# Nanobody variants against a plant ENTH domain

## The starting interface

The starting design was a nanobody modelled against a largely helical surface of an ENTH domain-containing protein from Pentapetalae. All structures were predicted, and the outcomes were computed from them rather than measured.

Target sequence: MAEIAQATKKFSECSIAMNVLWTRLKEIDKNWRYVYKALVVLEYLVAHGSERAVDDIVEHTYHISSLTKFEYVEPNGKDVGINVRKKAEHIVSLLNDKDRIQEVRDKASANRENQDLHP

Starting nanobody: EVQLVESGGGVVQPGGSLRLSCAASGSDYRVLARAWYRQAPGKQRELVALINSRGDEGSADSVKGRFTISRVNAKDTVYLQMNSLRPEDTALYYCYMAVRSRGLLLPYWGQGTLVTVSS

Predicted starting complex, target first:
Amino acid sequence: MAEIAQATKKFSECSIAMNVLWTRLKEIDKNWRYVYKALVVLEYLVAHGSERAVDDIVEHTYHISSLTKFEYVEPNGKDVGINVRKKAEHIVSLLNDKDRIQEVRDKASANRENQDLHP
Amino acid sequence: EVQLVESGGGVVQPGGSLRLSCAASGSDYRVLARAWYRQAPGKQRELVALINSRGDEGSADSVKGRFTISRVNAKDTVYLQMNSLRPEDTALYYCYMAVRSRGLLLPYWGQGTLVTVSS
């Protein structure tokens, strides 16, 4: 997670990392875990990523919003698609609230500084 | 200061069309995304269509092929052309604009315009 956030601080590395994530969000059905993991990384980047990474997320919000309707039920009847839908809903709500975005980024910055003091 | 002014809502019969407009004012910001969201009674607010700073478009599956978002330039008026309207499209439609301004990510919302599709 932290290495990806640092990579988004450079223009060329940010583009490559973000394109991988957007491609992962296009997975369907049995590959729902790839979608979920990409959403977790995107959520992490809202808090820890560069401004460029966050801007790219905002510019591609429709990819995340489409996943609020993601459907997949495992053969055993378990609705695992709910995991994708709930994560997508959370990220969209976060991006639409300016105070919340700044709050999570400030908290993330403070935690990184504290972790540097306790190696 | 940014203001979003919406127009074009109204009452229309099923199968009809409406065109929503959203004009943006203000200066000293970079537009990341323009969008339309909607909220039906008892439902969560959902993204209908988004166009980003590069002109990439995305829309909800429920409106794909029926609704089209458009603009000429990032700061110009944004339109939502709604064709083949159905009763389930009845909702309060909100114009949305996300900007980067002096290091801040700022989402702006219009006041909403009501679209009612009924026989």

Residues are numbered sequentially along each chain, not by an antibody convention. The binder's Arg30 (CDR1) and Arg100 (CDR3) formed salt bridges with target Asp55, while Asn52 and Ser53 (CDR2) hydrogen-bonded to target Glu59. Binder Leu47 and Leu50 lay against target Tyr62. CDR3 also covered target Val58, Asn96, Lys98 and Ile101. This design was the first template, the running best on which each mutant was built.

## Around target Tyr62 and Val58

The first mutant combined E57G and G58A in CDR2, and its predicted affinity was lower. The new Ala58 packed against target Tyr62, but binder Leu50 lost its contact with that ring, and Asn52 lost its hydrogen bond to the target Glu59 backbone. These losses may have outweighed the gain.

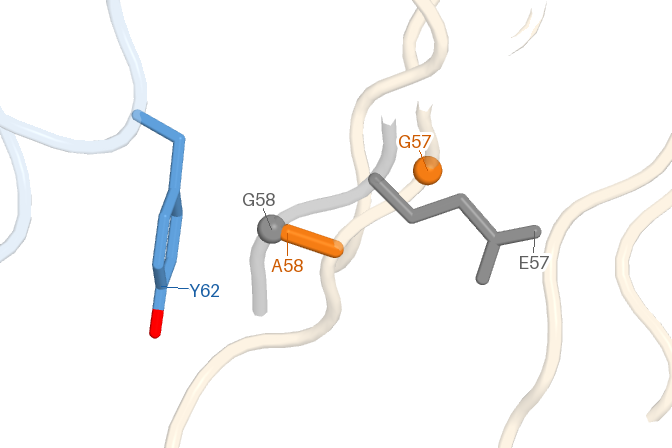
G58A and E57G near target Tyr62, with old side chains in gray, new ones in orange and target residues in blue. Dashes in these pictures mark polar contacts in a single prediction; the text goes by what most predictions agree on, which may be fewer bonds.

Together, A33F (CDR1), G58I (CDR2) and R100Y (CDR3) were predicted to be strongly deleterious. The mutant could not be placed reliably on the target. Tyrosine cannot reproduce the salt bridge from Arg100 to target Asp55, although the bulk added at the other two positions may also have mattered.

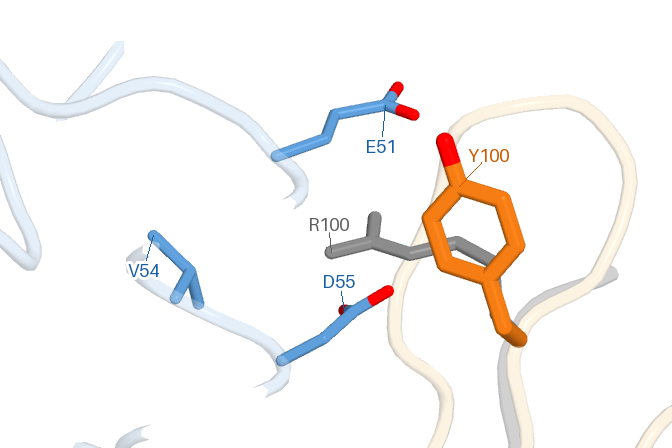
R100Y, overlaid on the template's pose, with target Glu51, Val54 and Asp55.

With V31T and A33L in CDR1, the modelled interface deteriorated sharply. Position 31 made no stable contact in either form, and Leu33 only grazed target Val58 and Thr61. Binder Leu47 left target Ser65 while other contacts formed, so the size of the decline was unexplained.

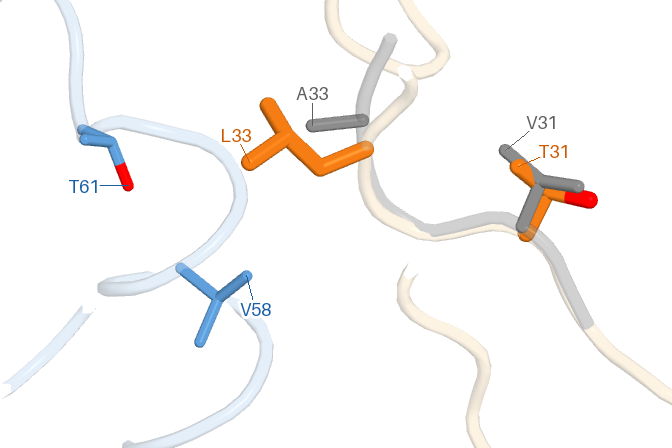
A33L and V31T with target Val58 and Thr61.

The combination of E57L and G58Y in CDR2 with R102S in CDR3 was predicted to be neutral. Tyr58 rested against target Tyr62, which glycine had hardly reached, while the other two positions stayed out of steady contact. The added aromatic packing brought no net gain, and the template was kept.

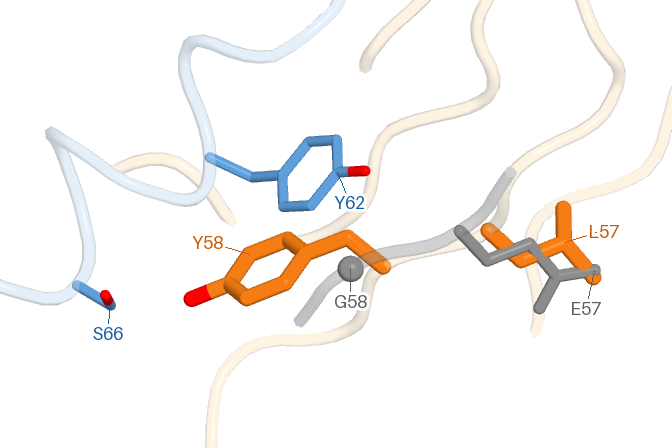
G58Y and E57L with target Tyr62 and Ser66.

## The CDR3 contacts and the acidic patch

Predicted affinity was lower after the CDR3 changes L106E and P107S. Leu106 had packed against target Lys98, whereas Glu106 scarcely reached it and formed no salt bridge despite the opposite charge. Ser107 kept proline's contact with Lys98 but not with target Asn96, and may have left the loop more flexible.

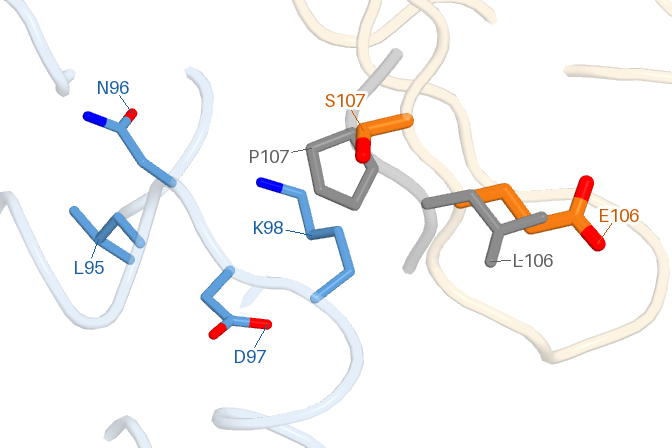
P107S and L106E with target Leu95, Asn96, Asp97 and Lys98.

Pairing R30H in CDR1 with G58M in CDR2 was predicted to be deleterious. Histidine, shorter than arginine and mostly uncharged, lost the salt bridge to target Asp55. Packing of Met58 on target Tyr62 and a new bridge from binder Arg54 to target Glu59 apparently did not compensate.

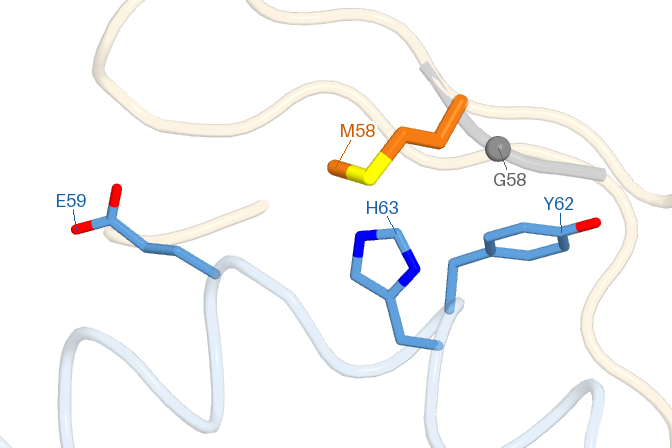
G58M with target Glu59, Tyr62 and His63.

When G103F and L104F were introduced into CDR3, the modelled interface deteriorated. Phe103 only brushed target Glu51, as glycine had, and Phe104 lost leucine's marginal contact with target Gln102. Neither large ring found a target surface to pack against.

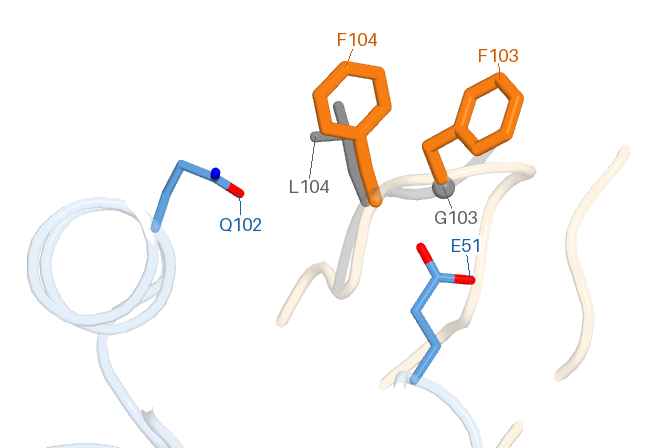
G103F and L104F with target Glu51 and Gln102.

The mutant carrying R30N and N52Y had far lower predicted affinity, and no dependable binding pose emerged. In the template, Arg30 had paired with target Asp55 and Asn52 had bonded to the backbone of target Glu59. Disturbing both polar anchors at once was a plausible cause.

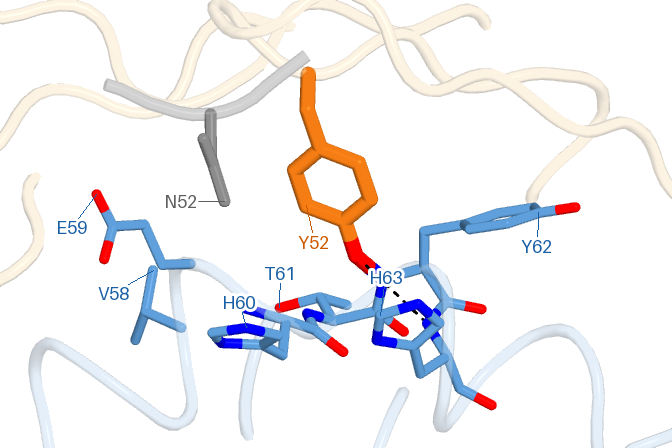
N52Y beside the target segment from Val58 to His63.

R30K, L105A and L106F were jointly predicted to be highly deleterious, leaving the binder's position uncertain. Lysine preserved the charge in CDR1, but alanine probably could not fill the space that Leu105 had occupied against target Val58 and Ile101. The effects of the three changes could not be separated.

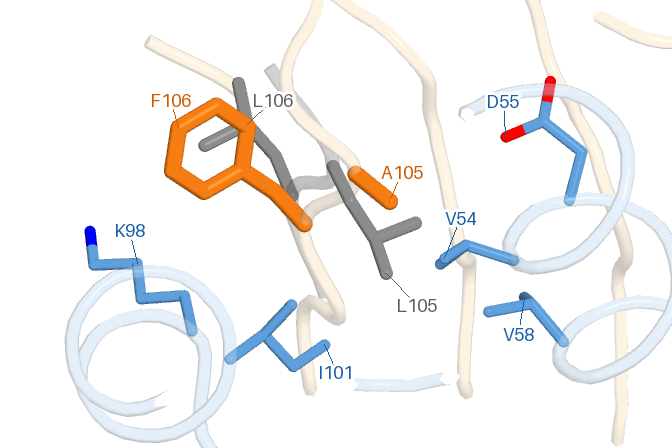
L105A and L106F with target Val58, Lys98 and Ile101.

## The target helix around Glu59

Predicted affinity was higher with L50Q and D56E in CDR2 and L106N in CDR3. Gln50 retained leucine's packing on target Tyr62 and added hydrogen bonds to the backbone of target Val58, Thr61 and Tyr62, which an amide can offer and a hydrocarbon cannot. Binder Glu56, one methylene longer than aspartate, hydrogen-bonded to target His60, and Asn106 stayed against target Lys98. The unchanged Arg54 also gained salt bridges to target Asp56 and Glu59. This wider polar network probably underlay the gain, and all three changes entered the template.

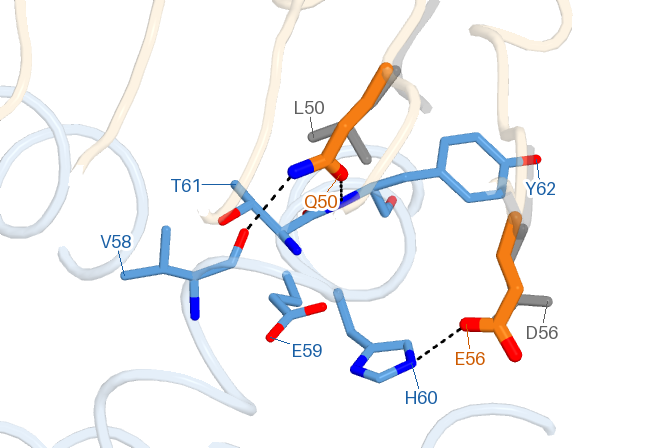
L50Q and D56E with the target segment from Val58 to Tyr62.

On this new template, A33V and G58Y were predicted to be deleterious. Val33 packed against target Val58 and Glu59, and binder Tyr58 against target Tyr62, but Gln50 lost its backbone hydrogen bonds to target Val58 and Thr61. The extra packing seemed to come at the expense of polar contacts.

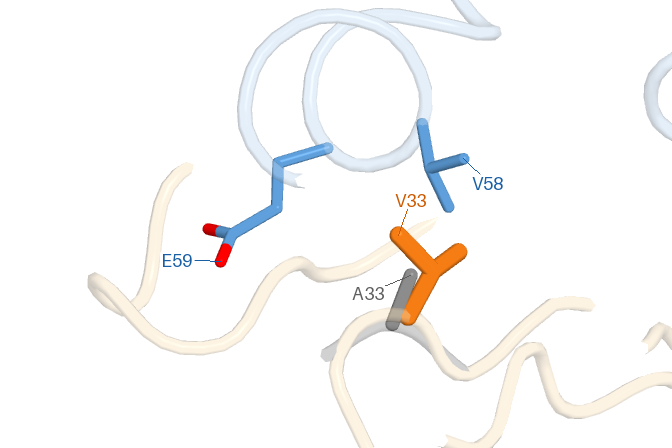
A33V with target Val58 and Glu59.

With L32R in CDR1 and Y96H in CDR3, the modelled interface improved. Leu32 had lain against target Asp55 and Val58, whereas Arg32 formed salt bridges with both Asp55 and Glu59, a natural match for this acidic surface. Binder His96 hydrogen-bonded to target Asn96, which tyrosine had only skimmed in the preceding template. Binder Arg30 gave up its bridge to Asp55. Neither change was tested alone, and both were carried forward.

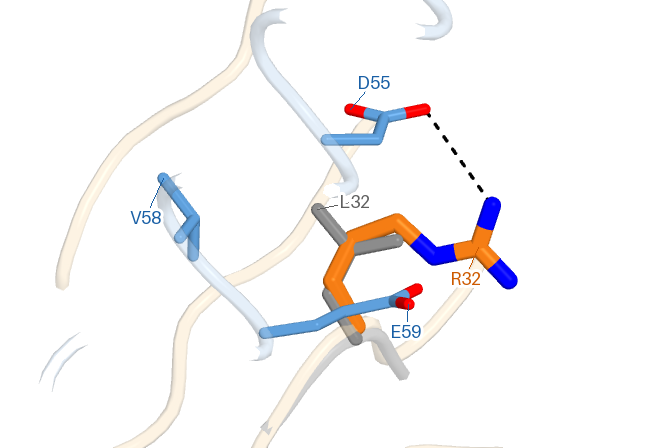
L32R with target Asp55, Val58 and Glu59.

## From the acidic patch to the target's Asp97–Asp99 loop

A33K, R54H and P107R, one change in each CDR, gave much lower predicted affinity and no reliable pose. Arg54 had bridged target Asp56 and Glu59, and Pro107 had fitted against target Asn96, Asp97 and Lys98. Lost charge pairing, crowding at position 33 or an arginine close to Lys98 could each have contributed.

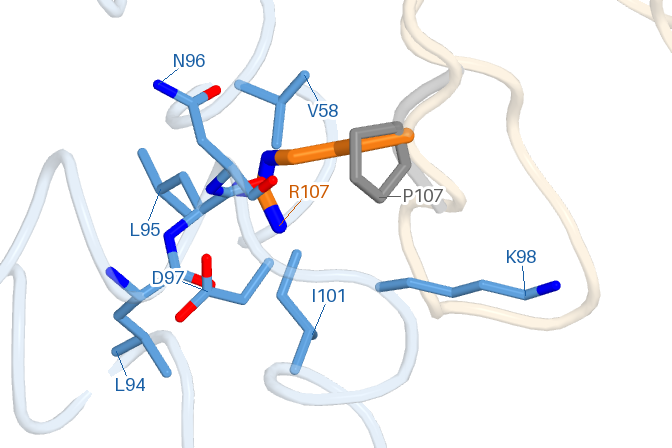
P107R, overlaid on the template's pose, with target Asn96, Asp97 and Lys98.

The changes R32Q, A33P and L104I caused the modelled interface to deteriorate markedly. Uncharged Gln32 lost both of arginine's salt bridges, while Pro33 packed on target Glu59 and Ile104 kept the contact with target Gln102. Binder Asn52, Arg54 and Glu56 each lost a polar contact, suggesting that the disturbance spread into CDR2.

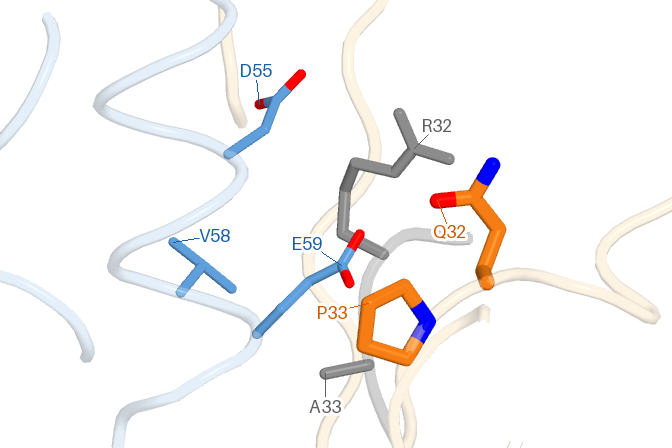
R32Q and A33P with target Asp55, Val58 and Glu59.

A CDR3 mutant with R100Q, L105I and N106L had lower predicted affinity. Gln100 offered a hydrogen bond to target Asp55 in place of salt bridges to Glu51 and Asp55. Ile105, branched closer to the backbone than leucine, still met target Val58 but no longer Val54 or Ile101. Leu106 packed on target Lys98 but lacked the hydrogen bonds that Asn106 made to target Asp99 in this template.

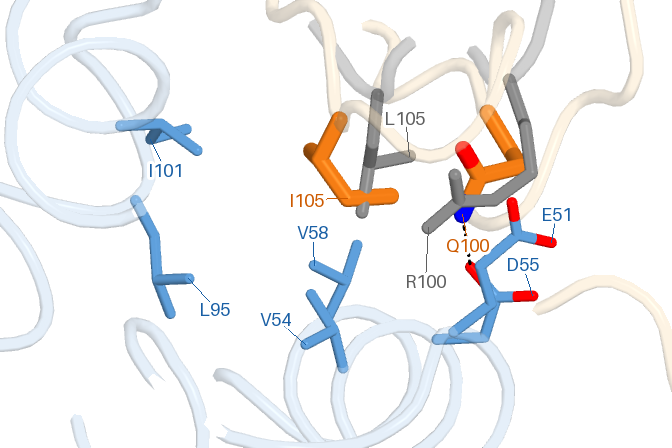
L105I and R100Q with target Glu51, Val54, Asp55, Val58 and Ile101.

Combining R54Y and E56S in CDR2 with N106K in CDR3 was predicted to be strongly deleterious. Tyr54 could not sustain the salt bridges to target Asp56 and Glu59, and the short Ser56 lost the hydrogen bond to target His60. Lys106 formed a salt bridge with target Asp99, apparently too little to offset these losses.

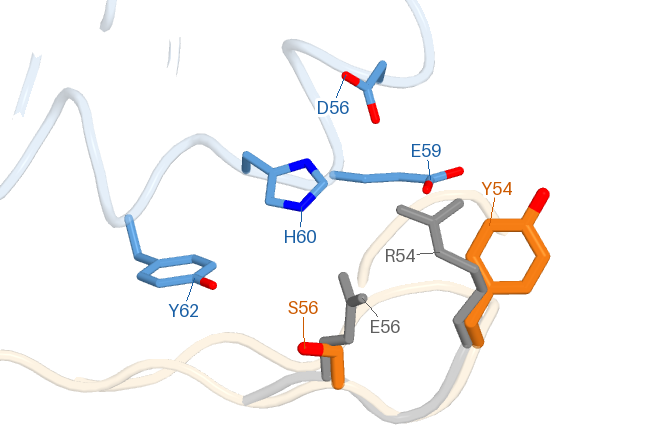
R54Y and E56S with target Asp56, Glu59, His60 and Tyr62.

With S53A in CDR2 and L104D and P107A in CDR3, predicted affinity was lower. Ala53 lacked the hydroxyl that had bonded to target Glu59. Asp104 still lay against target Gln102, but Ala107 retained only target Asn96 of proline's partners. Binder Leu105 and Asn106 also lost contacts, consistent with a less well seated loop.

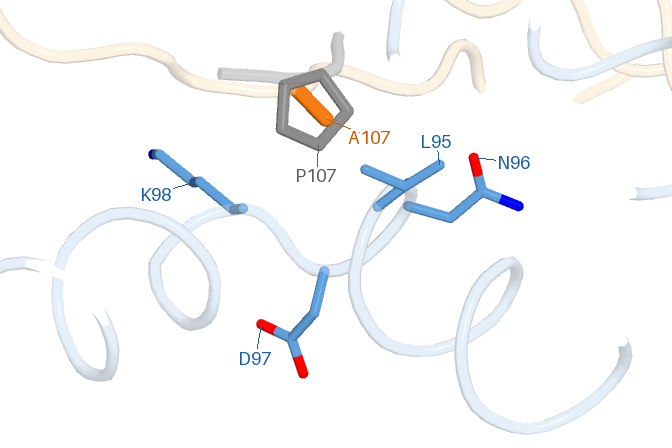
P107A with target Leu95, Asn96, Asp97 and Lys98.

## The interface as a whole

The best design carried L32R, L50Q, D56E, Y96H and L106N. Its interface was modelled with confidence, and its predicted affinity was higher than that of the starting nanobody.

Final nanobody: EVQLVESGGGVVQPGGSLRLSCAASGSDYRVRARAWYRQAPGKQRELVAQINSRGEEGSADSVKGRFTISRVNAKDTVYLQMNSLRPEDTALYYCHMAVRSRGLLNPYWGQGTLVTVSS

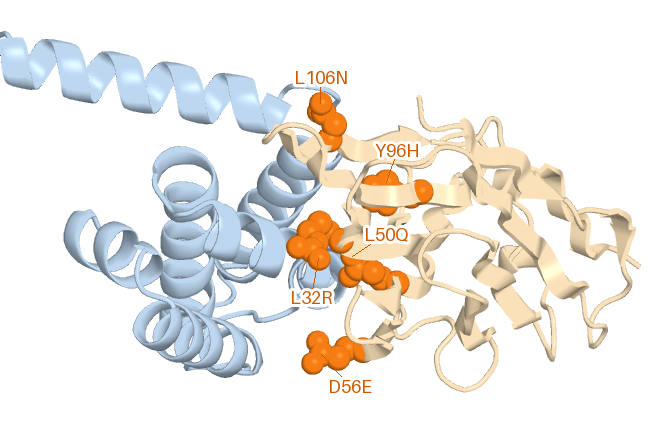
The final complex, with the target in pale blue, the binder in pale orange and side chains that differ from the start as orange spheres.

The predictions favored arginines at binder positions 32, 54 and 100, facing the target's acidic Glu51, Asp55, Asp56 and Glu59. They also favored hydrogen-bonding side chains: Gln50, Asn52, Ser53 and Glu56 along the target stretch from Val58 to Tyr62, His96 at target Asn96, and Asn106 at target Asp99. The preferred packing came from Leu105 against target Val54, Val58 and Ile101, and from Pro107 against target Asn96 to Lys98, supported by framework Tyr37, Leu47 and Trp109.

The predictions disfavored removing those positive charges, reshaping Leu105 or replacing Pro107. Every mutant that enlarged binder Ala33 fared worse, and none that added packing at binder position 58 gave a net gain. Because the changes were always made in groups, these preferences for individual positions remain inferences.